# Mutating a minibinder against the HMA domain of mercuric reductase

The target was the heavy-metal-associated (HMA) domain of mercuric reductase from Bacillus cereus: KKYRLNVEGMTCTGCEEHIAVALENAGAKGIEVDFRRGEALFELPYDVDIDIAKTAITDAQYQPG

The starting design was an 88-residue minibinder: SLEAEFESFRRTLEKILKEEPSEKAREIVEQAIIDAQHMIAHIRSAVIAKNAANGGALSEAEVMAEIESLARKGMRLMIRRAERRIAQ

Co-folded model of the target and the binder:
Amino acid sequence: KKYRLNVEGMTCTGCEEHIAVALENAGAKGIEVDFRRGEALFELPYDVDIDIAKTAITDAQYQPG
Amino acid sequence: SLEAEFESFRRTLEKILKEEPSEKAREIVEQAIIDAQHMIAHIRSAVIAKNAANGGALSEAEVMAEIESLARKGMRLMIRRAERRIAQ
């Protein structure tokens, strides 16, 4: 299942990579993060709750929407 | 060590550039190296902050291991992205 989340707190391209790692660890695929638009695009297996991805982003010290 | 992981990452990117040199490839590799430094700084800060919020449950060695693990994974992703962009 494909998702688009708003993500606050990104200030540079290094933030994009940090969030990508956090999302990959949560099981996401096809990850694209854009700090200028403040959004992350990714796919999760149907049996993985979006809240898993949101928690991963919060743990990385960013704010998912 | 985190320094060793970063140096391995840098050498891998330089090898990729050497095999397919172009101005595009140079720009992609140079930006990836900069992005990795910033990513590592953010990972370090986040892991330290999370451990403090959890009452310092992790030892100093465990904190460093977590930082290295996340950084290694991030740098692997960056290499794959760099390879794709250079091939396009």

The site ran from the target's loop residue Cys12 along a helical stretch, Thr13 to Asn25, and included a neighbouring patch, Asp59 to Tyr62. It mixed small residues such as Gly14, Ala20 and Val21 with acidic ones such as Glu17 and Asp59. The binder met this surface with its second and third helices.

All structures and effects here were computed rather than measured, with each outcome resting on a structure prediction model's score for the interface. Every variant was built on, and compared with, the best design so far, called the baseline.

## Ile43→His + Ala46→Asn

In the binder's second helix, Ile43 rested against the target's His18, and Ala46 against its Ala60 and Gln61. With histidine and asparagine in their places, the variant ranked lower. The model could not place it reliably on the target. Polar groups may have been a poor match for these close contacts, though either mutation could have been responsible.

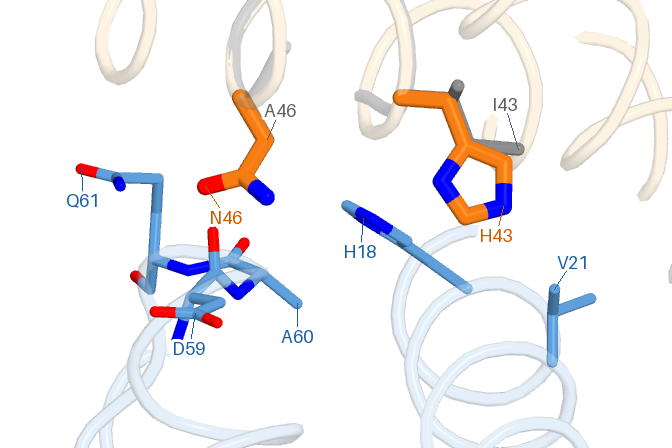
Ile43→His + Ala46→Asn overlaid on the baseline pose, with old side chains in gray, new ones in orange and target residues, including His18, Ala60 and Gln61, in blue. These views use one predicted model apiece and draw its polar contacts as dashes; a bond that most other predictions lack is treated as absent in the text.

## Ala46→Ser + Lys73→Thr

Ala46, beside target Ala60 and Gln61, became serine, while third-helix Lys73, which hydrogen-bonded to target Asn25, became threonine. The score was essentially unchanged, and the starting design remained the baseline. Ser46 formed a hydrogen bond to Gln61, but Thr73 had no lasting contact, and binder Lys50 lost its salt bridge to target Asp59. Gains and losses may have cancelled.

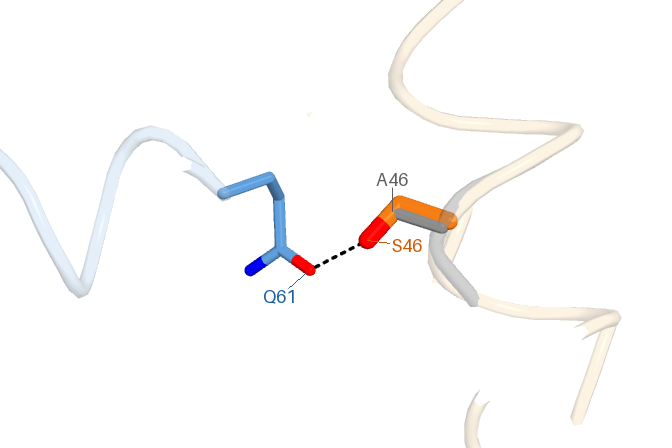
Ala46→Ser beside target Gln61, with the old binder overlaid on the new pose.

## Asp35→Ser + Leu70→Met

Second-helix Asp35 hydrogen-bonded to target Thr13, and third-helix Leu70 touched target Val21. Changing them to serine and methionine left the ranking about level, so neither was kept. The binder shifted, bringing Ser35 against target Glu17 and Met70 against target Gln61. The new arrangement apparently compensated for the contacts it gave up.

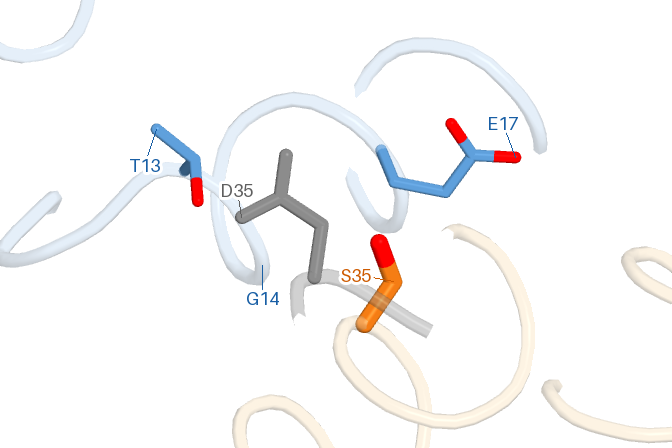
Asp35→Ser near target Thr13, Gly14 and Glu17.

## Ile43→Ser + Arg80→His

Ile43 lay against target His18, whereas third-helix Arg80 only grazed target Glu24. This variant was predicted to bind more weakly, and its position on the target was uncertain. Both polar replacements of Ile43 had now accompanied a decline, suggesting that His18 favored a hydrophobic neighbour, although neither was tested alone.

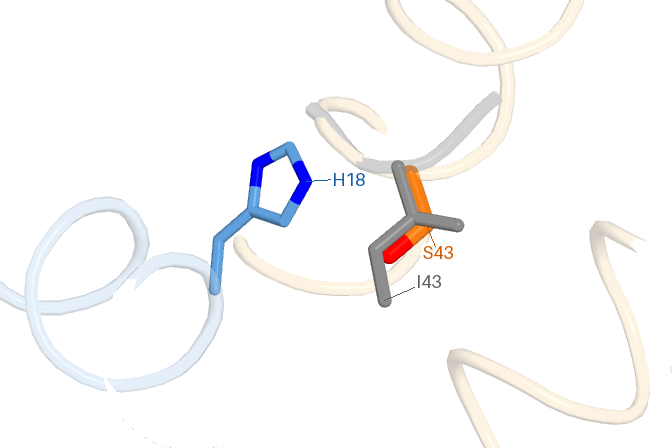
Ile43→Ser beside target His18, overlaid on the baseline pose.

## His42→Met + Lys73→Gln

Second-helix His42 sat among the target's Cys12, Gly14, Cys15 and His18, while Lys73 hydrogen-bonded to its Asn25. With methionine and glutamine, the design was predicted to bind far more tightly and became the baseline.

Met42 settled against target Tyr62, and Gln73 kept the Asn25 bond while also touching target Val21. Binder Ser45 and the backbone of Ala46 gained hydrogen bonds to target Gln61, though binder Leu77 lost its contacts. Methionine's flexible, sulfur-containing side chain suits aromatic rings, and glutamine can hydrogen-bond without carrying a charge. Either feature, or both, could have driven the gain.

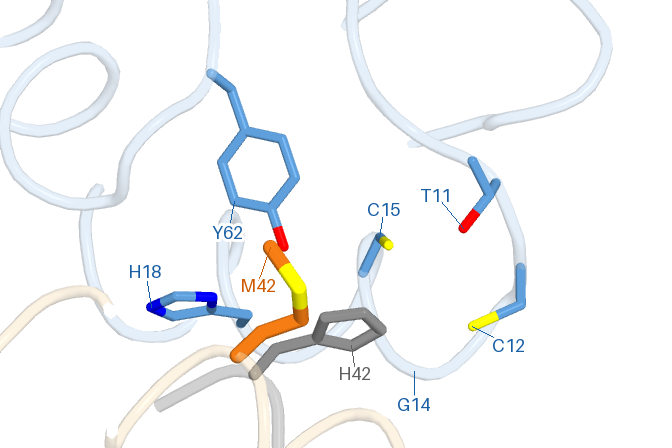
His42→Met among target Cys12, Cys15, His18 and Tyr62.

## Arg10→Leu + Arg81→Lys

First-helix Arg10 had no consistent contact with the target, while third-helix Arg81 touched target Thr13 and formed salt bridges with Glu16 and Glu17. The mutations were expected to enhance affinity, and both were carried forward.

Lys81 retained the salt bridges, and binder Leu77 regained contact with target Ala20. The smaller cationic group may have fitted the acidic patch more easily. Leu10 stayed off the interface, but an indirect contribution through the binder's fold could not be excluded.

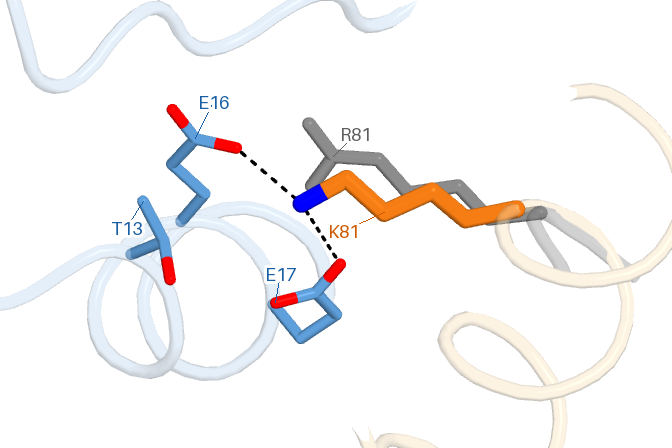
Arg81→Lys facing target Thr13, Glu16 and Glu17.

## Asp35→Leu + Lys50→Leu

Leucine replaced two charged residues in the second helix: Asp35, which hydrogen-bonded to target Thr13 and touched Gly14, and Lys50, which paired with target Asp59. The variant ranked far lower, and no dependable binding mode emerged. Leucine's side chain can form neither hydrogen bonds nor salt bridges, so the loss of polar contacts was a plausible cause.

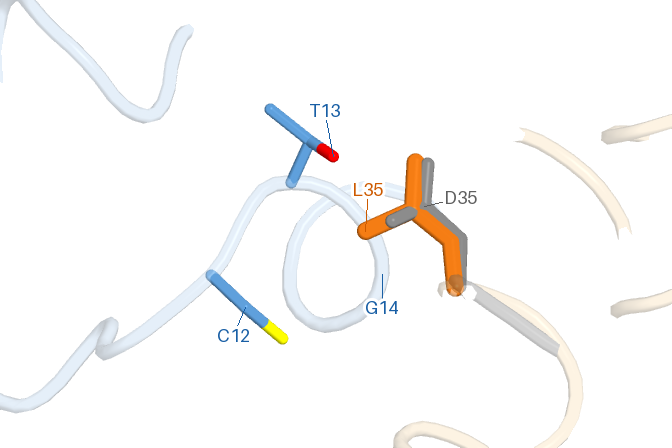
Asp35→Leu near target Cys12, Thr13 and Gly14, overlaid on the baseline pose.

## Ala46→Leu + Gly74→Asn

Ala46 nestled against target Ala60 and Gln61, and third-helix Gly74 lightly brushed target Glu17 and Val21. Enlarging both gave a design far inferior by the score, which the model could not dock with confidence. Crowding was a likely reason, since small residues let helices approach a surface closely. That would also fit the earlier results with serine and asparagine at position 46.

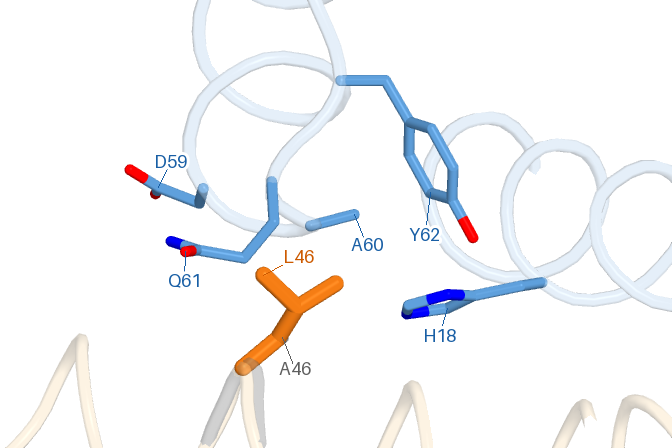
Ala46→Leu near target His18, Ala60, Gln61 and Tyr62, overlaid on the baseline pose.

## Leu77→Arg + Met78→Arg

In the third helix, Leu77 touched target Ala20 and Met78 lay along target Glu17. Turning both into arginine was expected to reduce affinity sharply, and the modelled complex was unreliable. Despite the nearby glutamates, these positions probably needed nonpolar packing more than bulky positive charges.

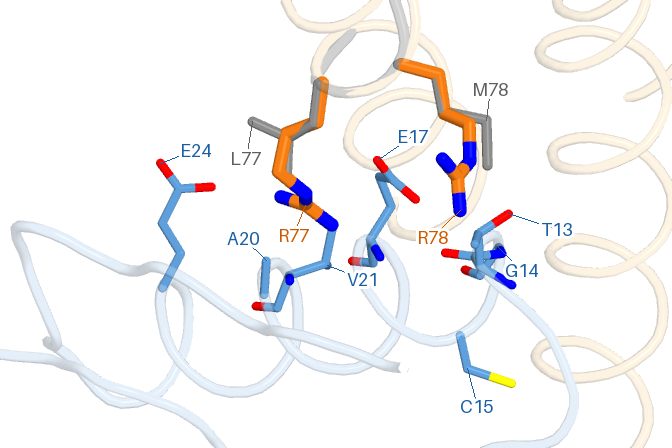
Leu77→Arg + Met78→Arg near target Glu17, Ala20, Val21 and Glu24, overlaid on the baseline pose.

## His38→Ser + Gln73→Lys

Second-helix His38, which contacted target Cys12, became serine, and Gln73, which met target Val21 and Asn25, returned to lysine. The result was predicted to bind more weakly. Lys73 preserved glutamine's contacts, but Ser38 scarcely reached Cys12. Looser packing there could explain the drop, as could the restored charge at position 73.

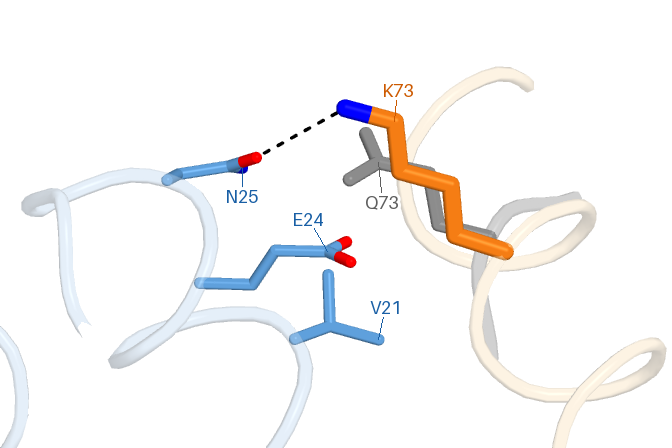
Gln73→Lys beside target Val21, Glu24 and Asn25.

## Met39→Ile + Leu70→Val

Second-helix Met39 spanned target Gly14, Glu17 and His18, while Leu70 met target Val21. The variant scored much like the baseline and was not adopted. Ile39 retained only Gly14, and Val70 made just glancing contact. Binder Leu77, Met78 and Lys81 gained packing around target Gly14 and Glu17, perhaps making up the difference.

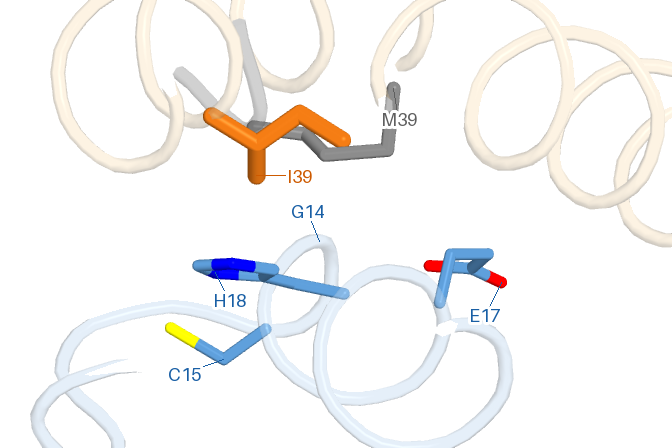
Met39→Ile near target Gly14, Cys15, Glu17 and His18.

## Asp35→Lys + Lys50→Tyr

These mutations reversed the charge of Asp35, next to target Thr13 and Gly14, and put an aromatic ring in place of Lys50, the partner of target Asp59. The design ranked far below the baseline, with no well-defined placement. Lysine may have been too long for position 35, and tyrosine could not supply a salt bridge, but their effects were not separable.

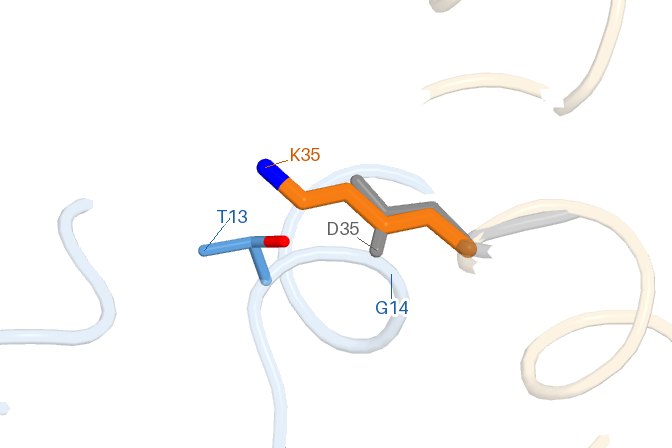
Asp35→Lys near target Thr13 and Gly14, overlaid on the baseline pose.

## Gln31→Asn + Leu70→Met

Second-helix Gln31 only skimmed target Thr13, and Leu70 leaned on target Val21. Predicted affinity stayed about the same, so the baseline stood. Asn31 made no persistent contact, while Met70 still reached Val21. Position 70 seemed tolerant of different hydrophobic shapes.

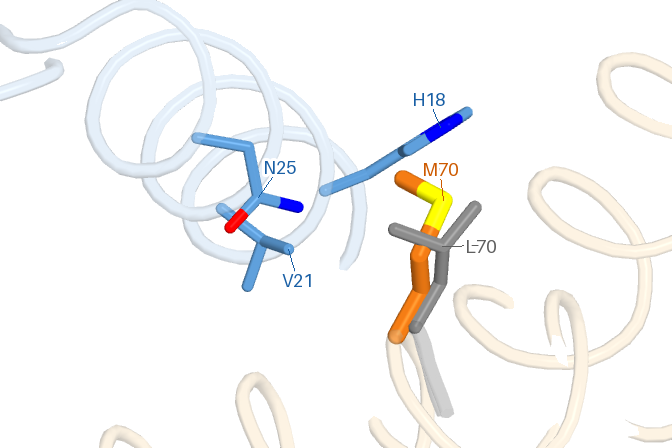
Leu70→Met near target His18, Val21 and Asn25.

## Asp35→Leu + Gly74→Met

Asp35, the hydrogen-bond partner of target Thr13, again became leucine, while Gly74, at the fringe of target Glu17 and Val21, became methionine. The variant was predicted to bind much more weakly, and its orientation was unresolved. Lys50 was intact here, so a large decline did not require its loss. The missing hydrogen bond, added bulk at either position, or both were possible causes.

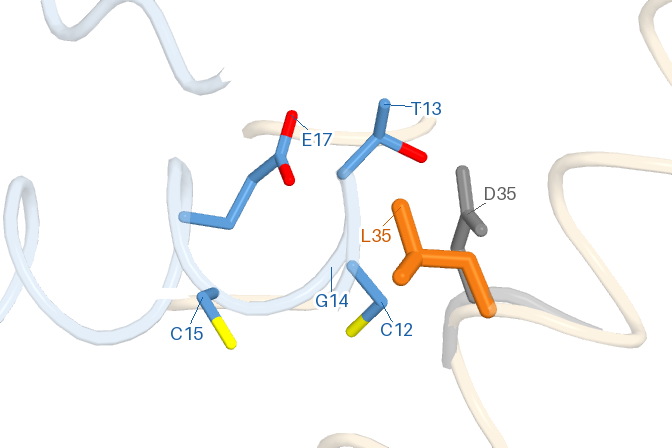
Asp35→Leu near target Cys12, Thr13, Gly14 and Glu17, overlaid on the baseline pose.

## Asp35→Asn + Gln73→Arg

Asp35, against target Thr13 and Gly14, became its neutral amide, and Gln73, against target Val21 and Asn25, became arginine. By the score, this pair was far inferior. Yet both new residues kept the old contacts, and Arg73 added a salt bridge to target Glu24. The contacts did not explain the decline.

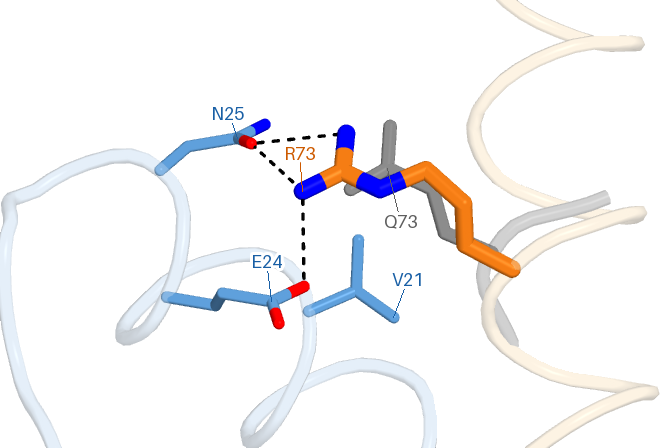
Gln73→Arg beside target Val21, Glu24 and Asn25.

## His38→Ser + Met42→His

His38, in contact with target Cys12, became serine, while Met42, against target Tyr62, reverted to histidine. The variant ranked lower. Ser38 hardly met Cys12, and His42 made only faint contact with target Thr11, Cys15, His18 and Tyr62, suggesting a looser fit. Because His38→Ser accompanied the reversions at both 42 and 73, neither variant isolated the value of Met42 or Gln73.

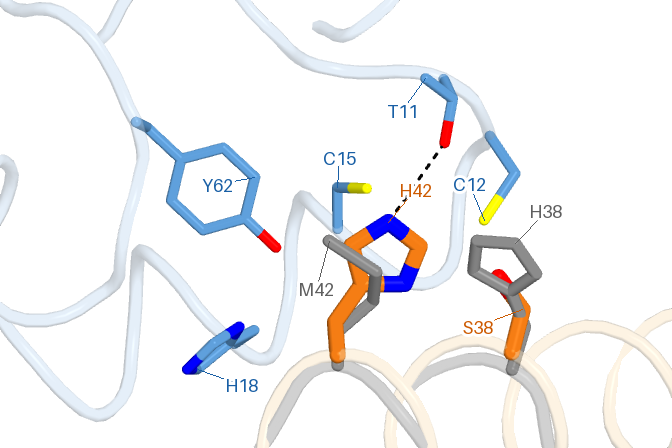
His38→Ser + Met42→His near target Cys12, Cys15, His18 and Tyr62.

## The final design

The best design carried Arg10→Leu + His42→Met + Lys73→Gln + Arg81→Lys. It ranked far higher than the start, and its interface was predicted with confidence.

Its sequence was: SLEAEFESFLRTLEKILKEEPSEKAREIVEQAIIDAQHMIAMIRSAVIAKNAANGGALSEAEVMAEIESLARQGMRLMIRKAERRIAQ

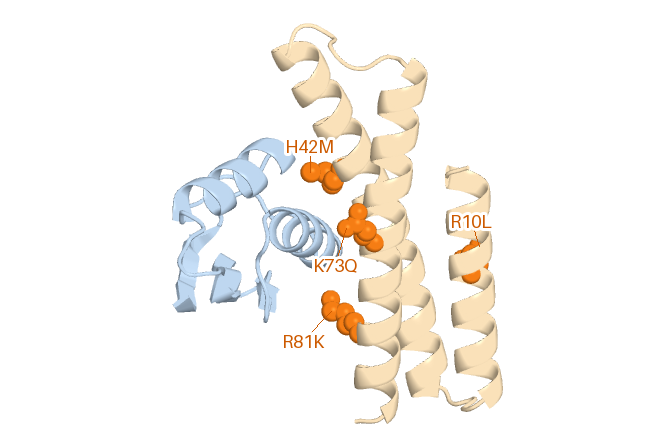
The whole final complex, with the target in pale blue, the binder in pale orange and side chains that differ from the start as orange spheres.

## What the predictions favored

The predictions favored a largely hydrophobic centre on the binder. Met42 met target Tyr62, Ile43 and Met39 covered target His18, and Leu70, Leu77 and Met78 lined target Val21, Ala20 and Glu17. Conservative hydrophobic swaps were tolerated at binder positions 39 and 70. Small residues appeared to suit the close approaches: alanine or serine at 46, and glycine at 74.

Around that centre, the preferred binder residues were polar. Asp35 hydrogen-bonded to target Thr13, His38 reached target Cys12, and neutral Gln73 met target Val21 and Asn25. Lysines at 50 and 81 answered the target's Asp59 and its Glu16 and Glu17, respectively.

The changes to avoid, all inferred from paired mutations, were polar residues at 43, bulk at 46 or 74, serine at 38, arginines at 77 and 78, and leucine or lysine at 35, including alongside replacement of Lys50. Asparagine at 35 with arginine at 73 was also disfavored despite an extra salt bridge. Even on this acidic surface, the predictions favored close packing and well-placed lysines over added positive charge.